# Interface changes in a nanobody designed against KhpA

Target, the RNA-binding protein KhpA from Clostridia: MSELVLFIAKSLVDNPDAVSVETKQDGDYTVIELHVAEGDMGKVIGKQGRIAKAIRTVVKAASVRENKKYMVEIA

Starting nanobody: QVQLVESGGGLVQAGGSLRLSCAASGSISDEDFMGWYRQAPGKQRELVAAIDRNIIILYADSVKGRFTISRDNAKNTVYLQMNSLKPGDTAVYYCNLLMYYDDDMYDYWGQGTQVTVSS

Folding the sequences together gives this model.
């Protein structure tokens, strides 16, 4: 799951080499911790929300397929 | 028409904690983000934290690990728990709702609440 979130983020930000991902467990949630460059933070929720929409779509599908709860924290 | 009602700011010593809240009226979709931006004197307004209804949380790098955003979907309210506050966190904090329509985005802003962290 984290690898797919990483791929999506790298494909859509201006600074793909600064993108990294980690995972942690927080209660019932598996939390995908995505790091992006400061200048790319605005693109995540920016015009039309393309990055956020792509991440949401993939994570929702994986949650159903795997019967798991996921969250994505972006910093 | 969406209205945002903020509360919770104030003066606190470094190392202290504050909790901000923001309640939104009106209809909000699963893709919309609520959160906070902040602006210190002479600086540009910057994102602090944002959360949608489902999956995604954003934090500025400077607050990650110290601030926690959460939401109460029944009340359309988001909360920002600010721990381990530093003088550099001093700013006016603005609640923000970012709504997506078709190909456009619309920002709605609260009036702002002052947070002052003394050393």
């Amino acid at each position: 799951m984290s690898e797919l979130v990483l791929f999506i983020a790298k494909s859509l930000v201006d600074n793909p080499d600064a993108v990294s991902v980690e995972t942690k467990q927080d209660g019932d949630y598996t939390v995908i911790e995505l790091h992006v460059a400061e200048g790319d933070m605005g693109k995540v929720i920016g015009k039309q929300g393309r990055i956020a929409k792509a991440i949401r779509t993939v994570v929702k599908a994986a949650s159903v397929r795997e019967n798991k709860k996921y969250m994505v924290e972006i910093a | 028409q969406v209205q945002l009602v903020e509360s919770g700011g104030g003066l606190v010593q470094a190392g202290g904690s504050l909790r901000l809240s923001c309640a939104a009226s009106g209809s909000i979709s699963d893709e919309d983000f609520m959160g906070w931006y902040r602006q210190a004197p002479g600086k540009q307004r910057e994102l602090v934290a944002a959360i949608d209804r489902n999956i995604i949380i954003l934090y500025a790098d400077s607050v990650k690990g110290r601030f926690t955003i959460s939401r109460d979907n029944a009340k359309n309210t988001v909360y920002l728990q600010m721990n381990s506050l530093k003088p550099g966190d001093t700013a006016v904090y603005y609640c923000n709702l970012l709504m997506y329509y078709d190909d456009d985005m619309y920002d709605y802003w609260g009036q702002g609440t002052q947070v002052t962290v003394s050393s």

The site comprised a target strand (Y70 to A75), a helical surface (M41, V44, I45, A52, R56, V59 and K60) and a loop (G46 to G49). The nanobody's CDR2 paired with the strand through backbone hydrogen bonds and, with CDR1, met the helices, while CDR3 lay against I45 and the loop. Residues are numbered sequentially along each chain, not by an antibody scheme.

All structures and effects on binding were computed, not measured. Each variant was built on and compared with the best design so far, called the parent.

## I55S

Binder I55 rested against target R56, V59 and K60 and shared a backbone hydrogen bond with V72. Serine was predicted to be highly unfavorable. No reliable binding pose emerged. Serine can make the same backbone bond, so the likely cause was the loss of nonpolar packing against the helix.

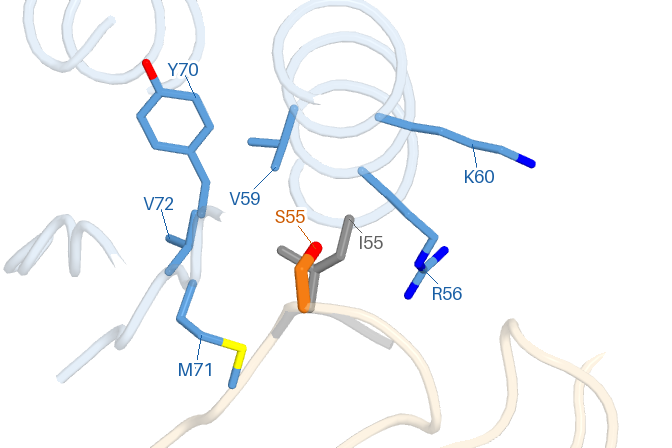
I55S, with the old side chain in gray, the new one in orange, and target residues including R56, V59, K60 and V72 in blue. Each close-up shows one of several predicted models, with close polar atoms joined by dashes; the discussion ignores those that don't recur across predictions.

## F33W/I56R

Binder F33 contacted target I45 and A52, while binder I56 sat among target A52, I55 and I74. When F33W/I56R was modeled, the complex was severely destabilized. The nanobody could not be placed with confidence. A charged arginine in nonpolar surroundings was a plausible cause, although this variant did not separate the changes.

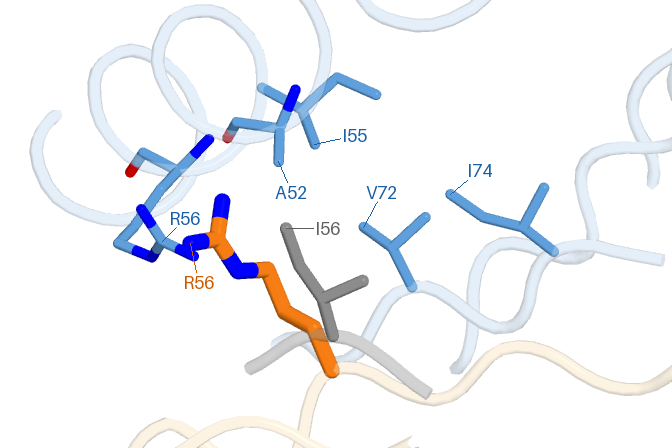
I56R overlaid on the parent's pose, with target A52, I55 and I74.

## Y100R

Binder Y100 lay against target Q48 and G49 and hydrogen-bonded to the I45 backbone. In the Y100R variant, predicted binding was about as strong as in the parent, which was retained. Arginine bonded to the backbone of target G46 instead, perhaps offsetting the lost tyrosine contacts.

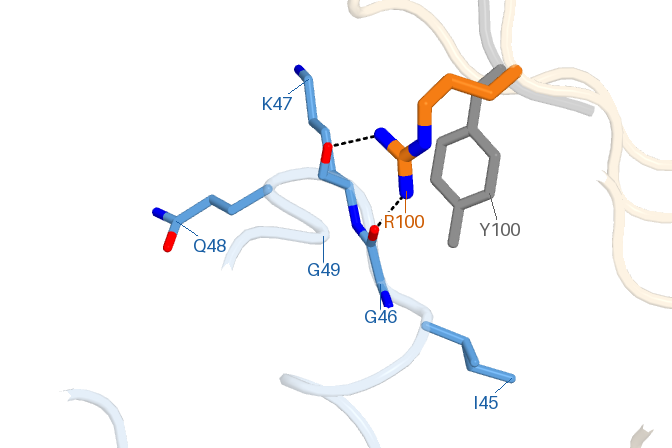
Y100R beside target residues I45 to G49.

## I57V

Binder I57 touched target M71 and E73 and formed backbone hydrogen bonds with V72 and I74. According to the prediction, I57V bound much like the parent, and it was not adopted. Valine kept those bonds and the E73 contact but lost M71, while binder Y59 also reached E73. Both side chains are β-branched, which probably preserved the strand pairing.

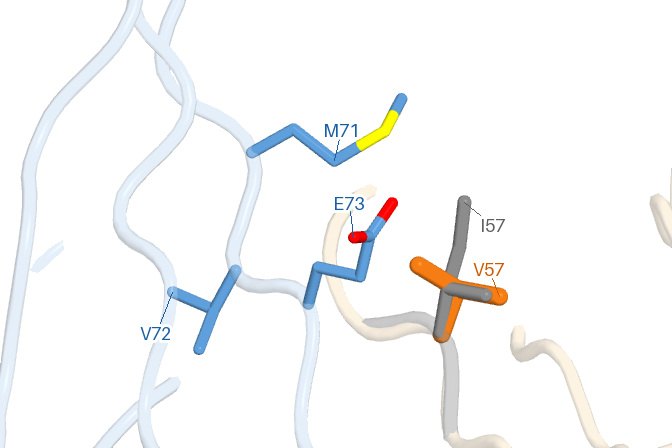
I57V with target M71, V72 and E73.

## I56Y

Binder I56 occupied the space between target A52, I55 and I74. Tyrosine there was computed to be very unfavorable. The variant had no dependable pose, suggesting that a bulky ring with a polar tip fitted poorly between helix and strand.

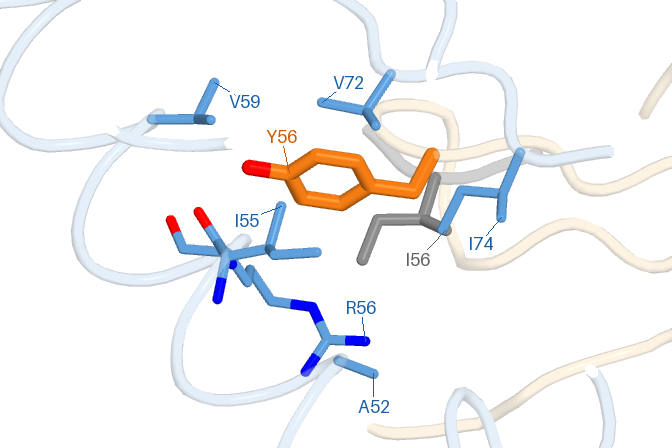
I56Y overlaid on the parent's pose, with target A52, I55, V72 and I74.

## I55N/Y100S

Binder I55 contacted target R56, V59 and K60, and binder Y100 met target I45, Q48 and G49. Modeling both changes greatly destabilized the complex. No convincing arrangement was found. Given the I55S result, a polar residue at binder position 55 may have been enough, but the loss of tyrosine could also have contributed.

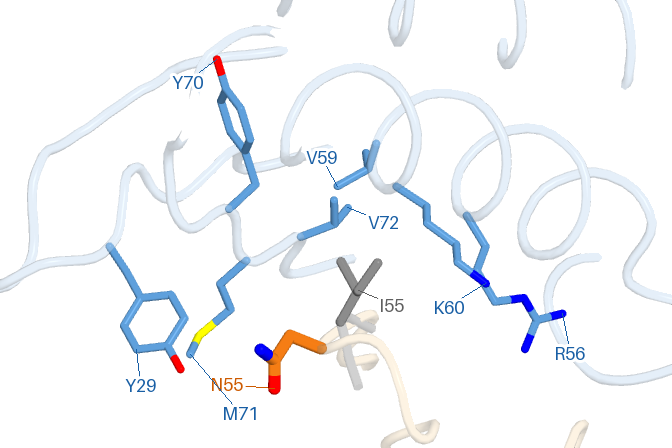
I55N with target R56, V59, K60 and V72.

## L98R

Binder L98, in CDR3, leaned on target I45. With arginine, predicted affinity roughly matched the parent's, and leucine stayed. Arginine still touched I45 and added a hydrogen bond to its backbone, while binder Y100 gained one to the target G46 backbone. The cost of partly burying a charge may have canceled these gains.

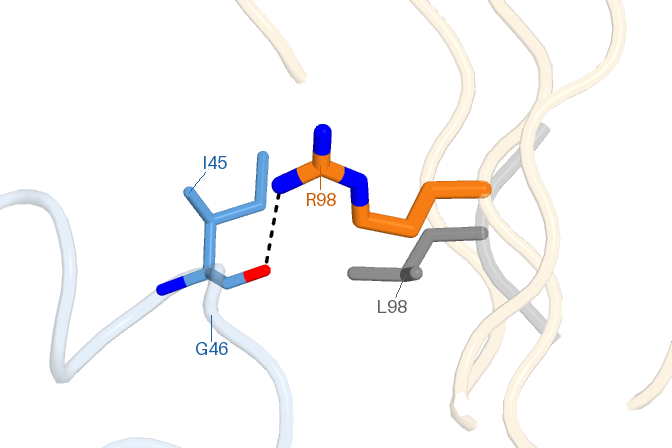
L98R with target I45 and G46.

## F33P/Y100Q

Binder F33 covered target I45 and A52, and binder Y100 engaged I45 and the adjoining loop. The predicted effect of F33P/Y100Q was strongly unfavorable. The binding mode became uncertain. Removing both aromatic rings probably reduced packing around target I45, and proline may have distorted the binder's backbone, but neither change was tested alone.

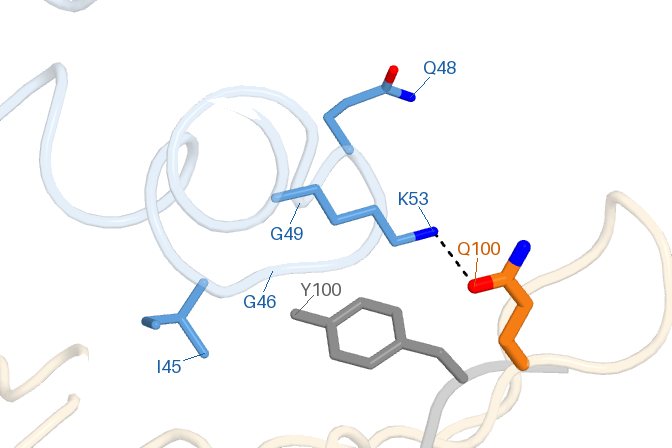
Y100Q with target I45, G46, Q48 and G49.

## I56Q

Binder I56 had the nonpolar target residues A52, I55 and I74 as neighbors. When glutamine was modeled in its place, the complex was destabilized. There was no trustworthy pose to inspect. Together with the tyrosine and arginine variants, this suggested a preference for a compact hydrophobic side chain.

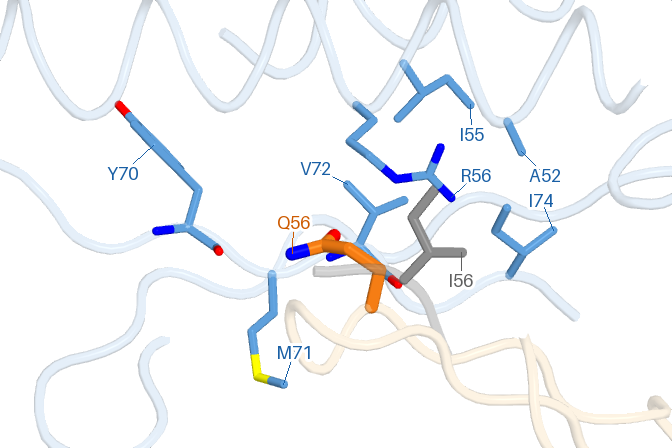
I56Q overlaid on the parent's pose, with target A52, I55, R56 and I74.

## F33W/N54A

Binder F33 touched target I45 and A52, whereas binder N54 had no persistent target contact. In the F33W/N54A variant, computed binding was about as strong as in the parent, and neither change was kept. Tryptophan preserved the phenylalanine contacts, alanine met target R56, and binder Y100 bonded to the target G46 backbone. Tolerance of tryptophan here pointed to I56R as the likelier problem in F33W/I56R.

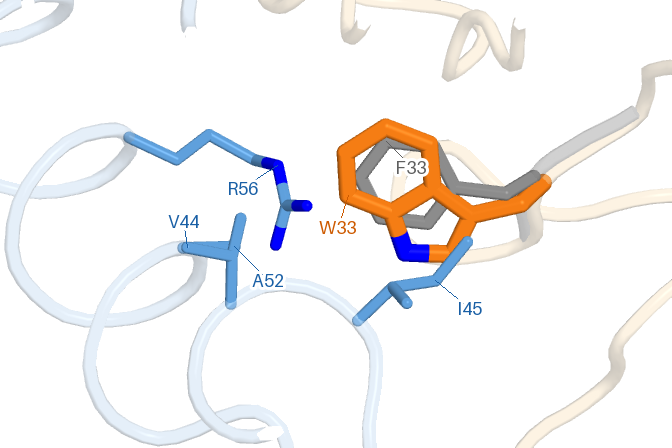
F33W with target V44, I45, A52 and R56.

## D30Y

Binder D30, in CDR1, only grazed target R56. The prediction had D30Y binding worse than the parent. Tyrosine found no lasting contact, binder E31 lost its packing against target R56, and binder I55 lost target K60. The aspartate may have helped position CDR1 or complemented the nearby positive charge.

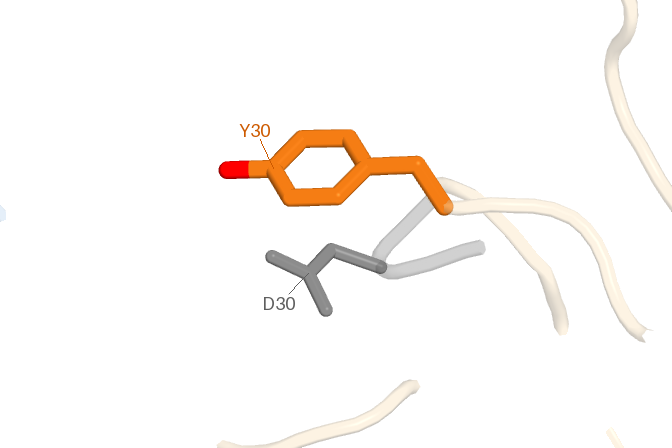
D30Y, with the parent overlaid on the variant's pose and no target residue near enough to draw.

## E31D

Binder E31 lay against target R56. Shortening it to aspartate had essentially no predicted effect, so glutamate remained. Aspartate kept the contact and added a salt bridge to R56. An exposed ion pair competes with water, which may explain the lack of benefit.

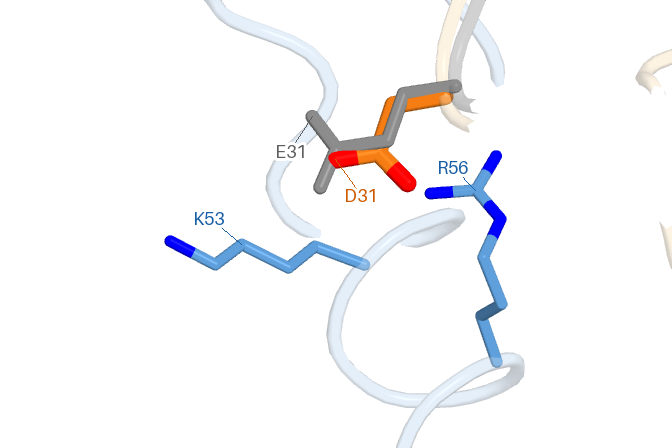
E31D with target K53 and R56.

## N54E

Binder N54, in CDR2, made no consistent contact with the target. When N54E was modeled, the complex was stabilized, and this variant became the parent. Glutamate packed against target R56 and K60 and formed salt bridges with both. Pairing with these basic residues apparently outweighed the contacts lost between binder I55 and target K60 and between binder M105 and target K47.

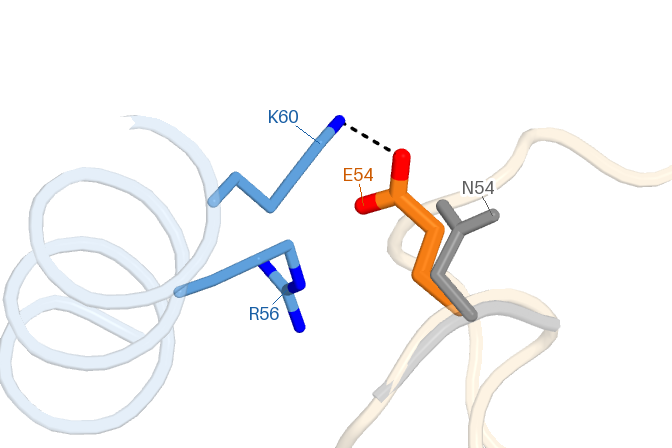
N54E with target R56 and K60.

## D52E

Binder D52 formed a salt bridge with target R56. In the D52E variant, predicted binding was far weaker than in the parent. Glutamate kept the bridge and binder E31 gained one to R56, but binder E54 lost its own, along with its packing against target K60. Binder I55 also traded target M71 for K60. The longer side chain probably upset the arrangement around R56 despite conserving the charge.

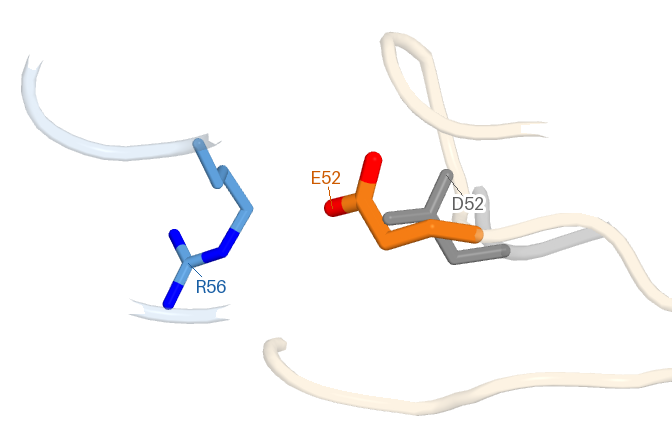
D52E with target R56.

## Y59G

Binder Y59 shared a backbone hydrogen bond with target I74. According to the prediction, Y59G bound far worse than the parent. The pose shifted, and glycine lost that bond and merely brushed target E38 and M41. Binder E54 lost its bridge to target K60, and binder E46 approached the like-charged target E38. Glycine's flexibility may have loosened the paired strand.

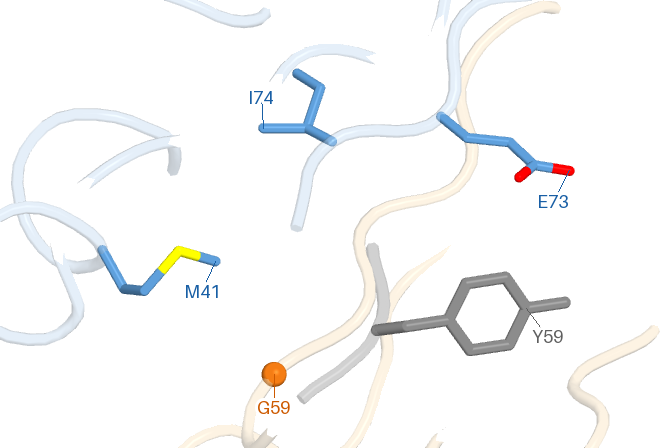
Y59G with target M41, E73 and I74.

## I56V

In the current parent, binder I56 rested against target R56. Valine was predicted to be unfavorable. It made only glancing contacts with target A52, R56, V72 and I74, and CDR3 contacts along the target loop were rearranged. Although hydrophobic and β-branched, valine was probably too short to fill the space.

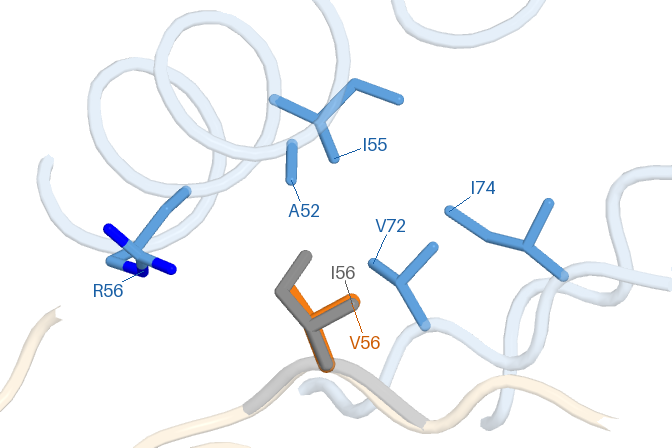
I56V with target A52, R56, V72 and I74.

## L58G

Binder L58 sat on the hydrophobic patch formed by target M41, V44 and I45. With glycine there, the modeled complex was sharply destabilized. No well-defined pose remained. Removing the side chain presumably uncovered the patch and may also have made the binder's strand more flexible.

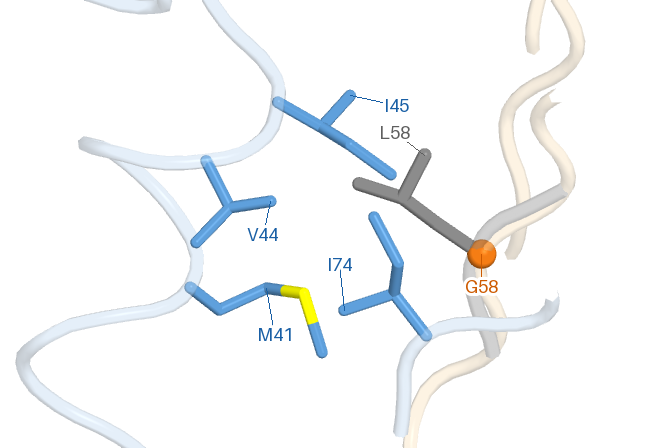
L58G with target M41, V44, I45 and I74.

## L98T

Binder L98 contacted target I45. In the L98T variant, predicted binding was stronger than in the parent, and the change was carried forward. Threonine still touched I45, while binder M105 lost its contact with target Q48. These contacts did not explain the improvement.

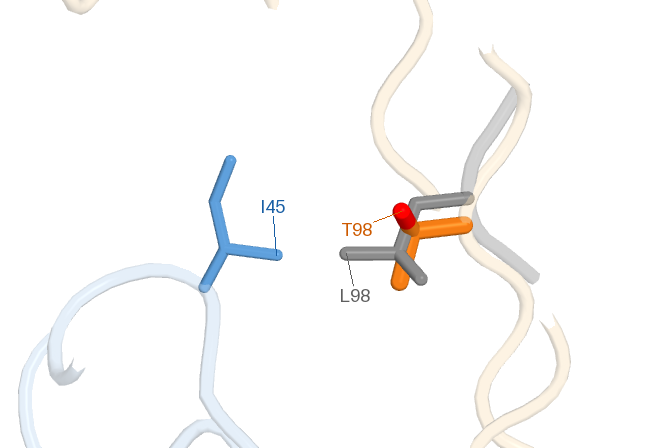
L98T with target I45.

## M99K/M105Q

Binder M99 had no stable target contact, and binder M105 lay against target G46. The M99K/M105Q variant was predicted to bind better than the parent, and both changes were kept. Lysine made no regular contact, whereas glutamine retained G46 and hydrogen-bonded to the backbone of target K47 and Q48. An amide suits exposed loop backbone and offered a plausible explanation, but the contributions of the changes were not separated.

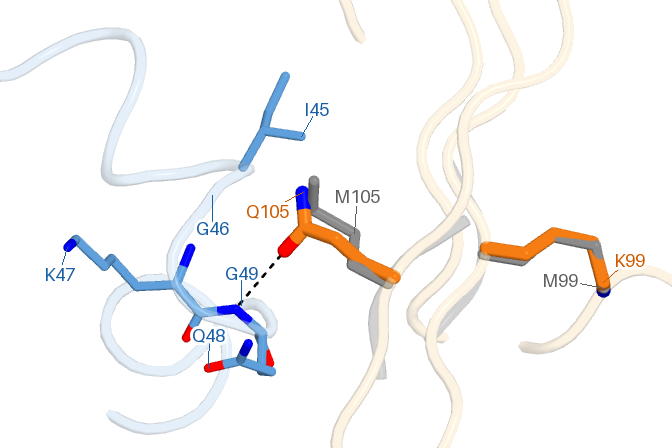
M99K/M105Q beside target residues I45 to G49.

## Final design

The best design carried N54E/L98T/M99K/M105Q. It had a confidently modeled interface and was predicted to bind far better than the starting nanobody.

Final sequence: QVQLVESGGGLVQAGGSLRLSCAASGSISDEDFMGWYRQAPGKQRELVAAIDREIIILYADSVKGRFTISRDNAKNTVYLQMNSLKPGDTAVYYCNLTKYYDDDQYDYWGQGTQVTVSS

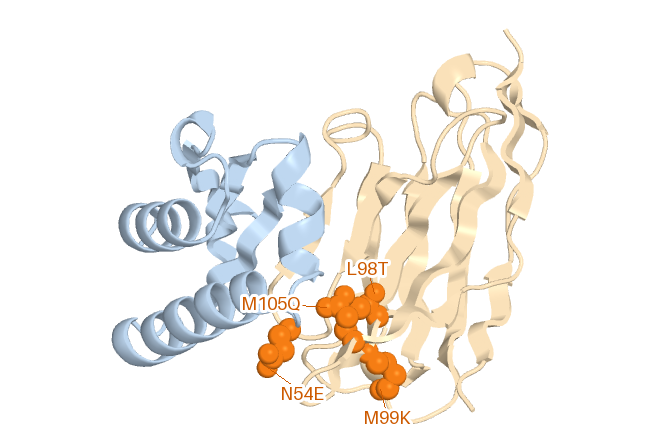
The final complex, with the target in pale blue, the binder in pale orange, and side chains that differ from the start as orange spheres.

## What the predictions favored

The predictions favored a binder whose residues 55 to 59 paired with the backbone of target V72 and I74 and presented hydrophobic side chains to the helices. Binder I55 against target V59, binder I56 beside target A52 and R56, and binder L58 on target M41, V44 and I45 appeared to carry this core. Position 57 accepted valine, but no replacement at 56 matched isoleucine.

Around the core, the basic target residues R56 and K60 were best served by aspartate at binder position 52 and glutamate at 54. Near target I45, the models favored threonine at binder position 98 and accepted phenylalanine or tryptophan at 33. Along the target loop, they supported hydrogen-bond donors on the binder: tyrosine or arginine at 100, and glutamine at 105, tested only with lysine at 99.

In the binder, the predictions argued against polar residues at 55, smaller, bulkier or polar residues at 56, glycine at 58 or 59, a longer acid at 52, tyrosine at 30, and the F33P/Y100Q pair.